Interviewer: How does the starting minibinder sit on its target, a thioredoxin domain-containing protein from Listeriaceae?

The target is: MAEQADFALYFFTPMCLGCQQAMKLVDLADETLENTLIGKMDLNYVPELAEQWEITNVPVLLSFKDGELAEVSYKLGNLIDVYEFLKK

The starting design is: GESYELKIYPDGTMEAKVDDRLTMRLDVNGRLTATLRTKNGEVVIEGPADPKVVEEYKEAAKKGFSAELILLYIRFFRKFARKVRKLLQ

Folding the sequences together gives this model.
Amino acid sequence: MAEQADFALYFFTPMCLGCQQAMKLVDLADETLENTLIGKMDLNYVPELAEQWEITNVPVLLSFKDGELAEVSYKLGNLIDVYEFLKK
Amino acid sequence: GESYELKIYPDGTMEAKVDDRLTMRLDVNGRLTATLRTKNGEVVIEGPADPKVVEEYKEAAKKGFSAELILLYIRFFRKFARKVRKLLQ
Repeated sequence: MAEQADFALYFFTPMCLGCQQAMKLVDLADETLENTLIGKMDLNYVPELAEQWEITNVPVLLSFKDGELAEVSYKLGNLIDVYEFLKK
Repeated sequence: GESYELKIYPDGTMEAKVDDRLTMRLDVNGRLTATLRTKNGEVVIEGPADPKVVEEYKEAAKKGFSAELILLYIRFFRKFARKVRKLLQ
């Protein structure tokens, strides 16, 4: 199989009140899914990406297909929503 | 699946944390290291300097970050992490 091109990015900041819980949900969903590939980044280190992808809040998940941003979700409050986003 | 916590440092070093024990670093010169925390201290494992990876990293530093570049970093770190795990079986 060719190298996987699809992936997700999870953005957080240290000052974000909900980011630790959302990260736990992301980790649980990822543990269940076989082919997911996730990068987790502190948005403070990459403000140019926040501008480029119009990120307005954290926590947030971004899905990329063939190197292009495909979907964005701020709905990271429960496992089912996170799982369904990553499964796509 | 697989996930990595990614950081970039002011000196251009990229760091990928796999879990509480394994951290990998790629510096601006293409030096790749894995640091494994054990009960007896840290073990440092150096990977080979792949000229293609070094060239890609240098070009990325000129352009800033993009989704394609982040994917290349994640794939590279994943490949290295798998080698480290195999060596430590």

Designer: The binder's first strand pairs with a target strand through backbone hydrogen bonds to Thr36, Ile38 and Lys40. Its second helix and the preceding loop cover a hydrophobic target patch that includes Phe7, Leu9, Leu37, Leu49 and Trp53. All structures and binding outcomes here are computed predictions, not measurements.

Interviewer: What does Tyr4 to Phe do, in the binder's first strand?

Designer: Computed binding goes up, making this the incumbent, the design the next trial builds on. The ring loses its hydroxyl, while the backbone bonds to target Ile38 and Lys40 persist. The contacts don't explain the gain.

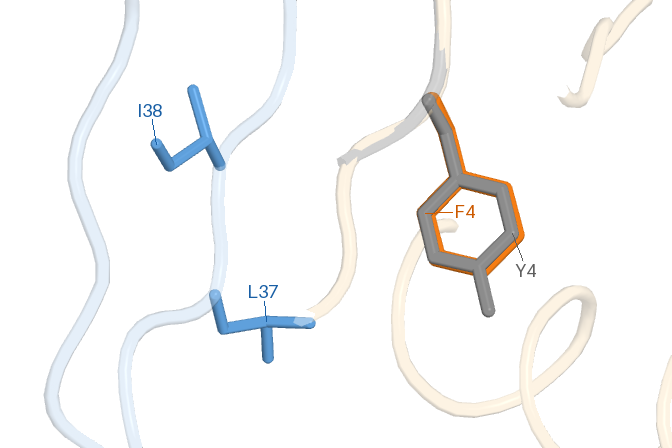
Tyr4 to Phe, with the old side chain gray, the new one orange, and target Leu37 and Ile38 blue. Only one of the repeated predictions is pictured each time, with dashes for its possible hydrogen bonds; the description keeps to bonds found in a majority of the models.

Interviewer: And Glu2 to Ile in that strand, with Arg78 to His in the second helix?

Designer: The pair ranks about the same, so the incumbent stays. Ile2 keeps the backbone bonds, and both new side chains rest against target Leu37, but binder contacts with target Tyr45 and Glu48 disappear. Gains and losses may cancel.

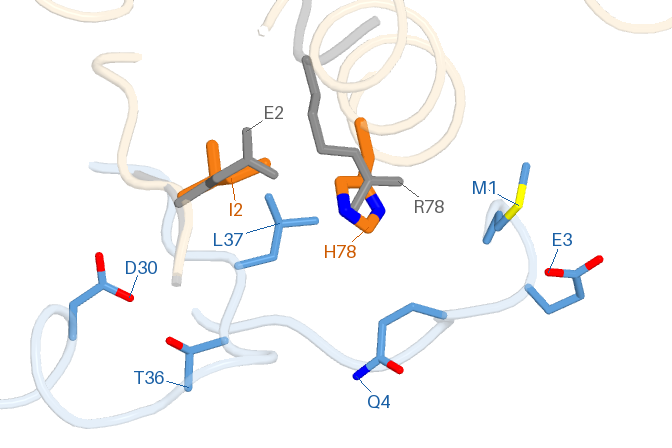
Glu2 to Ile and Arg78 to His, with target Glu3, Thr36 and Leu37.

Interviewer: What about Gly1 to Trp, at the binder's tip?

Designer: It is a far poorer predicted binder. Glycine's backbone hydrogen-bonds to target Asp30 and Leu33, whereas the variant cannot be placed reliably. Perhaps this spot needs glycine's small size or flexibility.

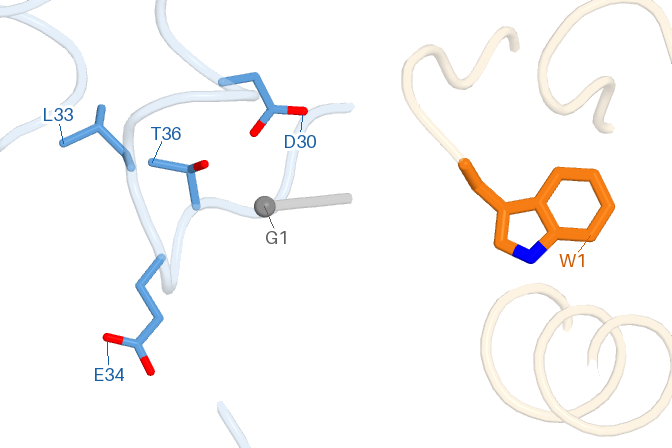
Gly1 to Trp, laid onto the earlier design's pose, with target Asp30 and Leu33.

Interviewer: Ile8 to Leu in the first strand, plus Ile74 to Met in the second helix?

Designer: Together they rank higher, and both are kept. Met74 lies against target Phe7 and Leu37 as isoleucine did, Leu8 only grazes the target, and binder Phe4 gains contact with target Leu37. Neither swap can be credited alone.

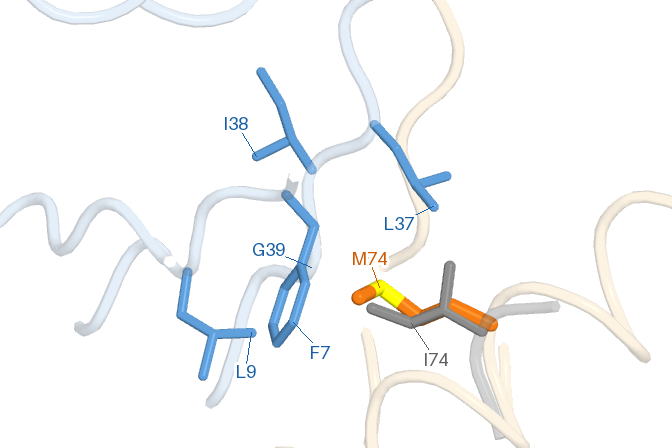
Ile74 to Met, with target Phe7, Leu9 and Leu37.

Interviewer: How does Ile70 to Phe fare, in the same helix?

Designer: It underperforms in silico. The ring reaches beyond target Leu9 to Phe7 and Leu37, but binder Met74 loses target Phe7, and binder Ala67 loses target Trp53. The extra bulk seems to displace its neighbours.

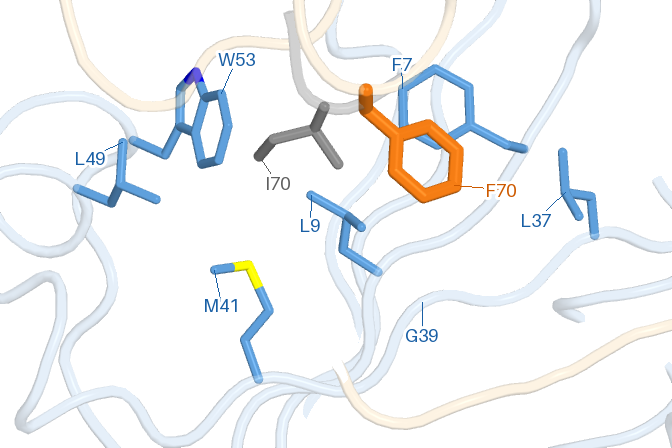
Ile70 to Phe, with target Phe7, Leu9, Leu37 and Trp53.

Interviewer: Back on the first strand, Ser3 to Trp?

Designer: Computed binding goes down sharply. Serine touches target Ile38, while tryptophan also spreads over Tyr10, Met23, Val26, Asp27 and Lys40. More contact need not help: the large ring may crowd the site or keep charged groups from water.

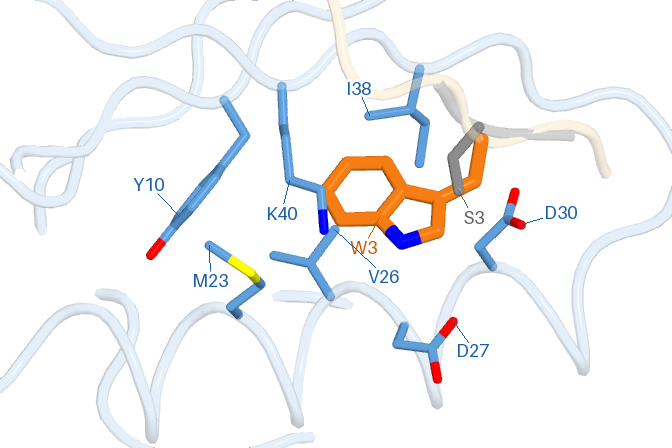
Ser3 to Trp, with target Tyr10, Met23, Asp27, Ile38 and Lys40.

Interviewer: Glu2 to Pro, with Phe65 to Tyr in the loop before the second helix?

Designer: That variant is predicted to bind worse. Proline has no amide hydrogen to donate, and the backbone bonds from position 2 to target Thr36 and Ile38 vanish. Tyr65 gives up target Leu49 and merely brushes Gln52. Either loss could be responsible.

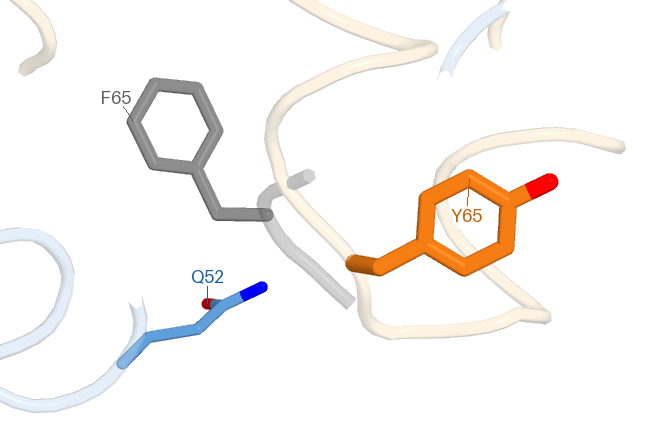
Phe65 to Tyr near target Gln52, with the old binder laid onto the new pose.

Interviewer: What comes of Leu6 to Arg, in the first strand?

Designer: It ranks far lower, with no dependable pose. Leucine covers target Gly39 and Met41 while its backbone pairs with Lys40. A long, charged side chain probably suits that nonpolar seat badly.

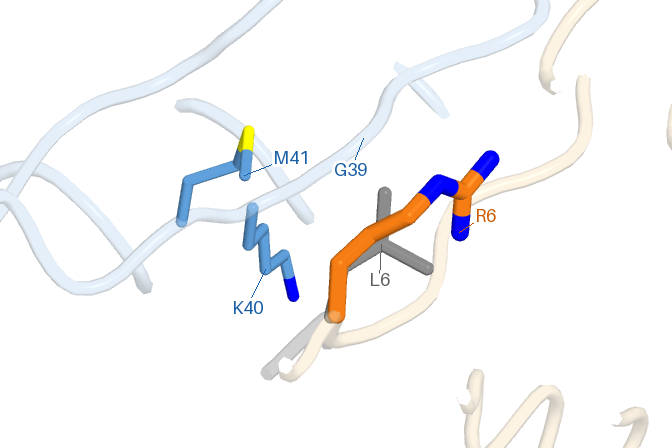
Leu6 to Arg, with target Gly39, Lys40 and Met41.

Interviewer: And Ile70 to Tyr, in the second helix?

Designer: It is predicted to bind far worse. Isoleucine sits against target Leu9, but the variant's placement is uncertain. Since phenylalanine also loses here, I infer that a ring is too bulky and a buried hydroxyl adds to the cost.

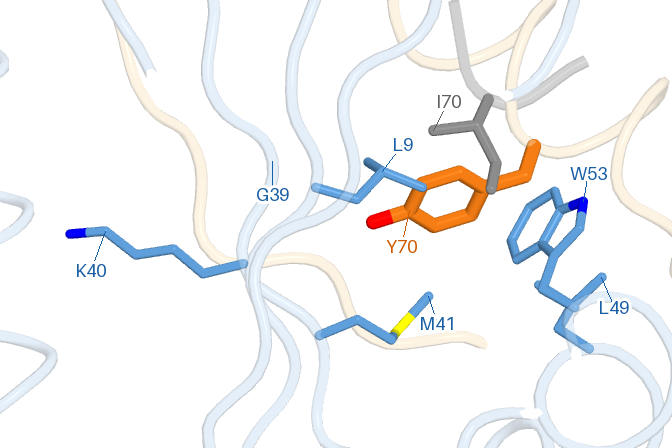
Ile70 to Tyr, with target Leu9, Met41 and Trp53.

Interviewer: Glu5 to Arg with Lys7 to Ile, both in the first strand?

Designer: This trial gives a poorer predicted binder. Arg5 leans on target Phe12, which glutamate only skimmed, but Ile7 loses lysine's contact with target Tyr45. The salt bridge from binder Arg75 to target Glu3 also goes. The losses may outweigh the gain.

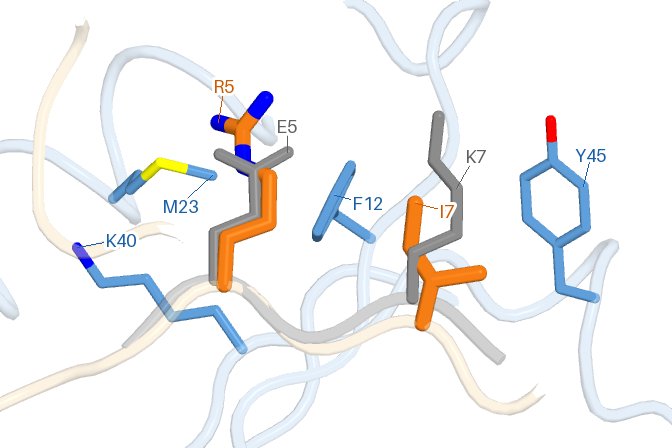
Glu5 to Arg and Lys7 to Ile, with target Phe12 and Tyr45.

Interviewer: In that strand again, Glu2 to Asp and Leu6 to Pro?

Designer: Computed binding drops steeply, and no trustworthy pose emerges. Both original residues hydrogen-bond to the target's backbone. Proline plausibly breaks the pairing with target Lys40, though the trial doesn't separate the swaps.

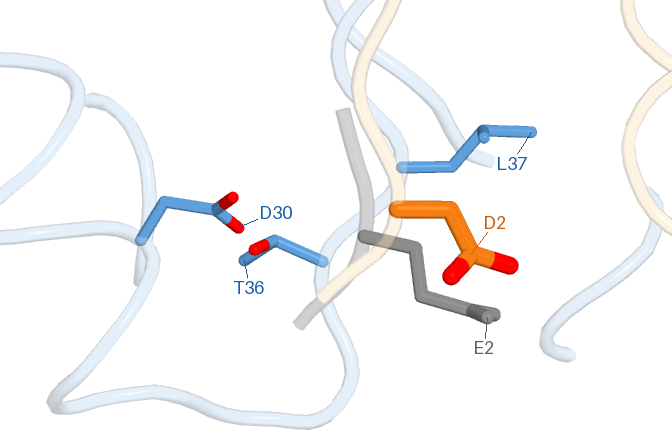
Glu2 to Asp, with target Asp30, Thr36 and Leu37.

Interviewer: What about Ala67 to Leu, early in the second helix?

Designer: It underperforms badly in silico. Leucine meets target Trp53 and Phe64 just as alanine does, but binder Leu71 loses target Ala5. There may be room for little more than a methyl group, so that leucine shifts the helix.

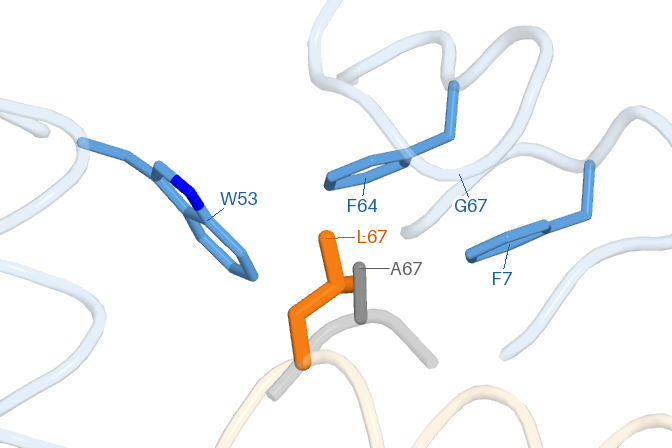
Ala67 to Leu, with target Trp53 and Phe64.

Interviewer: A turn further along, Leu71 to Phe?

Designer: This is a better predicted binder and the new incumbent. The ring retains target Ala5 and Phe7 and adds Glu3 and Leu37. This part of the patch apparently has space for a broad aromatic face.

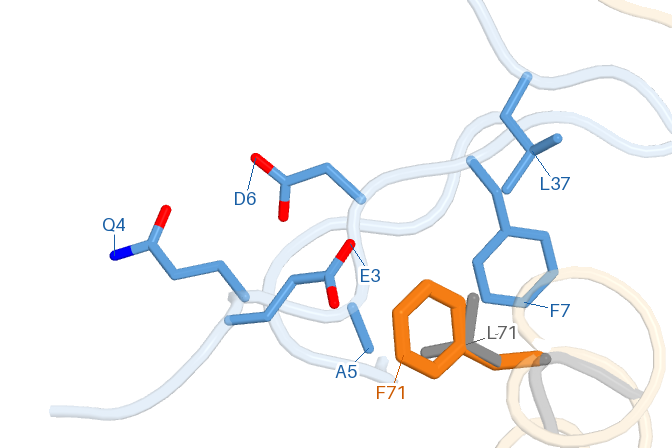
Leu71 to Phe, with target Glu3, Ala5, Phe7 and Leu37.

Interviewer: Gly1 to Thr at the tip, with Phe71 to Asn and Met74 to Asp in the helix?

Designer: The combination ranks far lower and cannot be docked with confidence. Polar groups replace the hydrophobic cover over target Phe7 and Leu37, and the glycine bonded to target Asp30 and Leu33 is gone. Any of these changes could contribute.

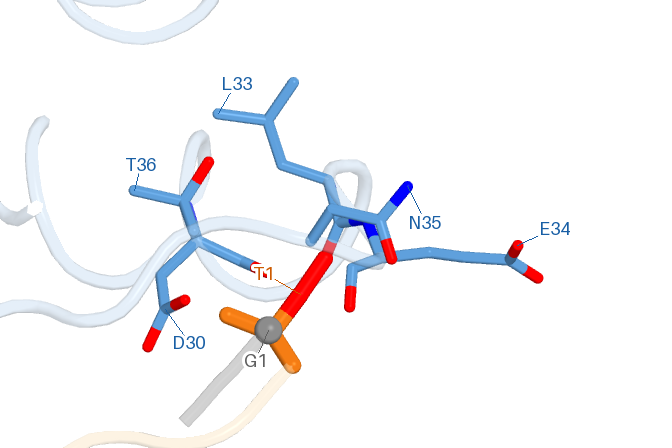
Gly1 to Thr, with target Asp30 and Leu33.

Interviewer: How about Val53 to Lys, in the binder's first helix?

Designer: It is predicted to bind worse. Neither residue has lasting contact with the target. Binder Phe71 loses target Glu3, but the contacts offer no clear link to the swap.

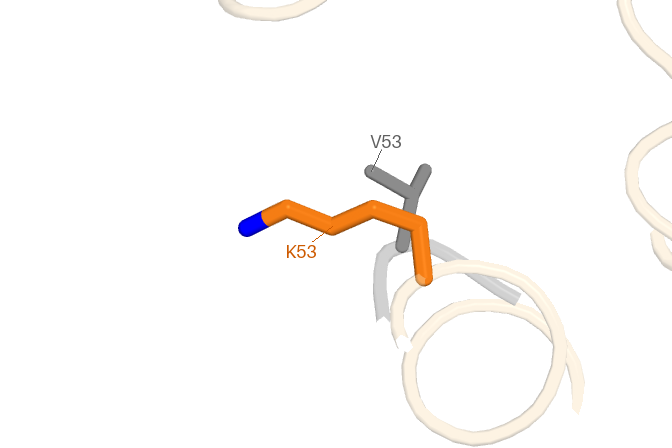
Val53 to Lys, with no target residue close enough to draw.

Interviewer: And Val53 to Lys together with Phe65 to Pro in the loop and Arg75 to Asp in the second helix?

Designer: That set outperforms the incumbent in silico, and all three carry forward. Pro65 keeps target Leu49 and trades Met41 for Glu48, while binder Ile70 picks up target Met41. Asp75 replaces a salt bridge to target Glu3 with a like-charge approach, normally unfavorable. Since Lys53 alone ranks lower, a stiffer, repacked loop is a plausible cause, but proline's effect isn't isolated.

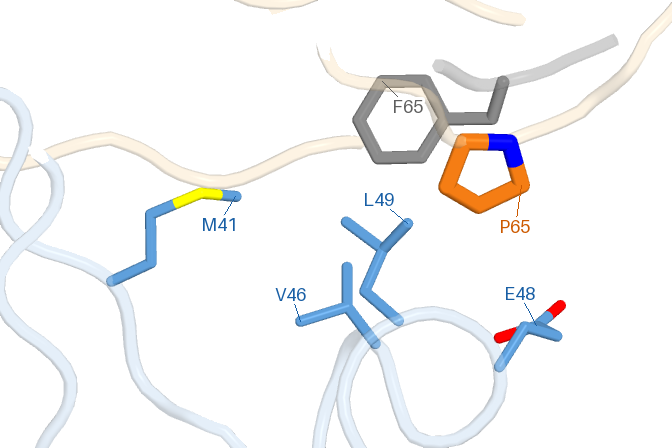
Phe65 to Pro, with target Met41, Val46, Glu48 and Leu49.

Interviewer: What does Met74 to Thr do, in the second helix?

Designer: Computed binding falls a long way. Threonine keeps target Leu37 but loses Phe7, and parting binder Asp75 from target Glu3 doesn't compensate. A short, polar side chain probably fills this hydrophobic space poorly.

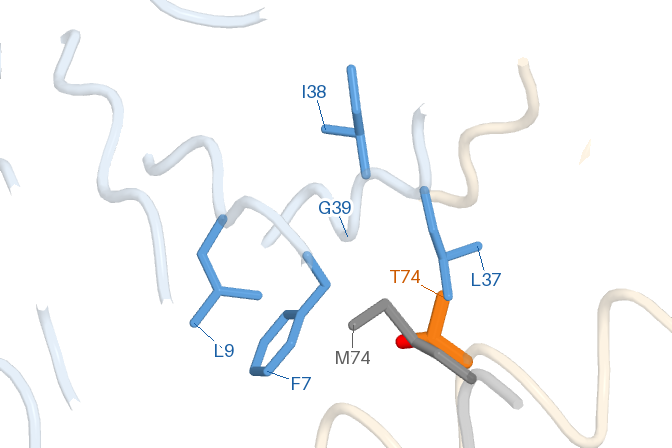
Met74 to Thr, with target Phe7 and Leu37.

Interviewer: Pro48 to Gln, in the binder's fifth strand?

Designer: It ranks higher and is kept. Neither residue steadily touches the target, yet binder Leu8 and Pro65 both gain contact with target Val46. Removing a proline from a strand may let the fold settle differently.

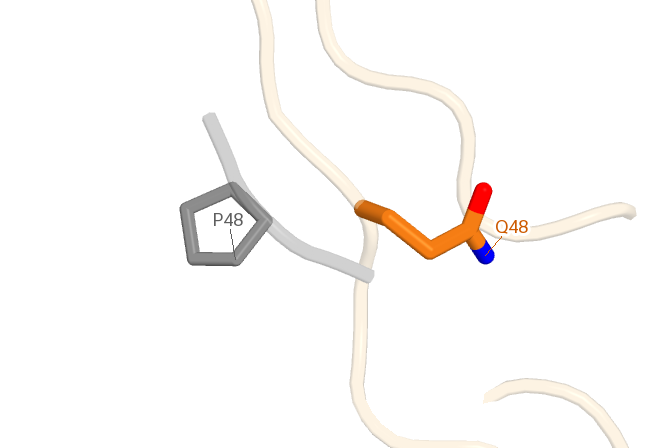
Pro48 to Gln, with no target residue near enough to show.

Interviewer: Ala67 to Asp and Arg78 to Lys, both in the second helix?

Designer: They make a much poorer predicted binder. Asp67 keeps target Trp53 but loses Phe64, while Lys78 lacks arginine's salt bridge to target Glu3 and its contact with Leu37. Binder Pro65 also comes away from the target. A charge against aromatic rings is probably costly, though either swap may matter.

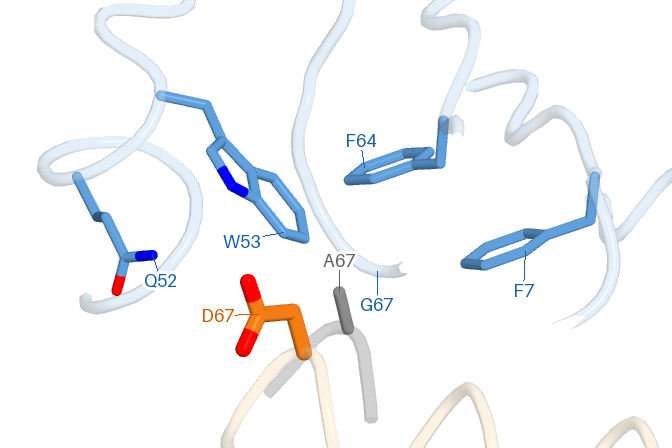
Ala67 to Asp, with target Phe7, Trp53 and Phe64.

Interviewer: Which design comes out best overall?

Designer: The one carrying Tyr4 to Phe, Ile8 to Leu, Pro48 to Gln, Val53 to Lys, Phe65 to Pro, Leu71 to Phe, Ile74 to Met and Arg75 to Asp. It ranks far higher than the start, with a confidently predicted interface.

Its sequence is: GESFELKLYPDGTMEAKVDDRLTMRLDVNGRLTATLRTKNGEVVIEGQADPKKVEEYKEAAKKGPSAELIFLYMDFFRKFARKVRKLLQ

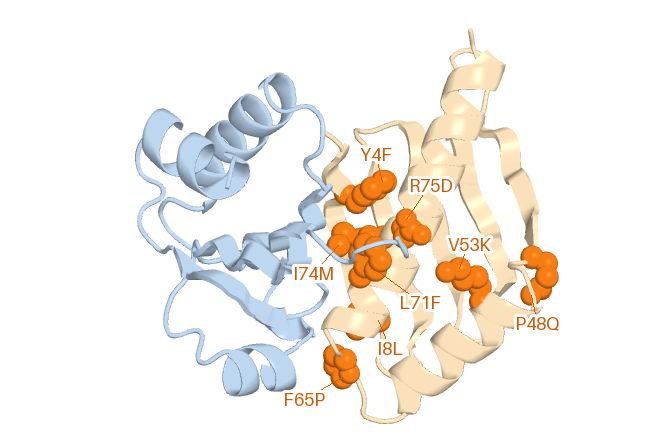
The final complex, with the target pale blue, the binder pale orange, and side chains that differ from the start as orange spheres.

Interviewer: So what does this target want from a binder?

Designer: The predictions favor an intact paired strand beside a closely fitted hydrophobic helix. Binder positions 1, 2, 4 and 6 supply the backbone bonds, and the preferred residues are glycine at 1, something small at 3, phenylalanine at 4 and leucine at 6.

On the binder's helix, they favor alanine at 67 against target Trp53 and Phe64, and isoleucine over an aromatic at 70 against target Leu9. Large nonpolar side chains at 71 and 74 cover target Phe7 and Leu37. The best design also sets Pro65 on target Leu49 and pairs Arg78 with target Glu3, though neither position is varied alone.

The predictions argue against proline in the paired strand, bulk at binder positions 1, 3, 67 and 70, and charged or polar groups facing the hydrophobic patch. They favor added contact mainly where the neighbouring residues keep their own.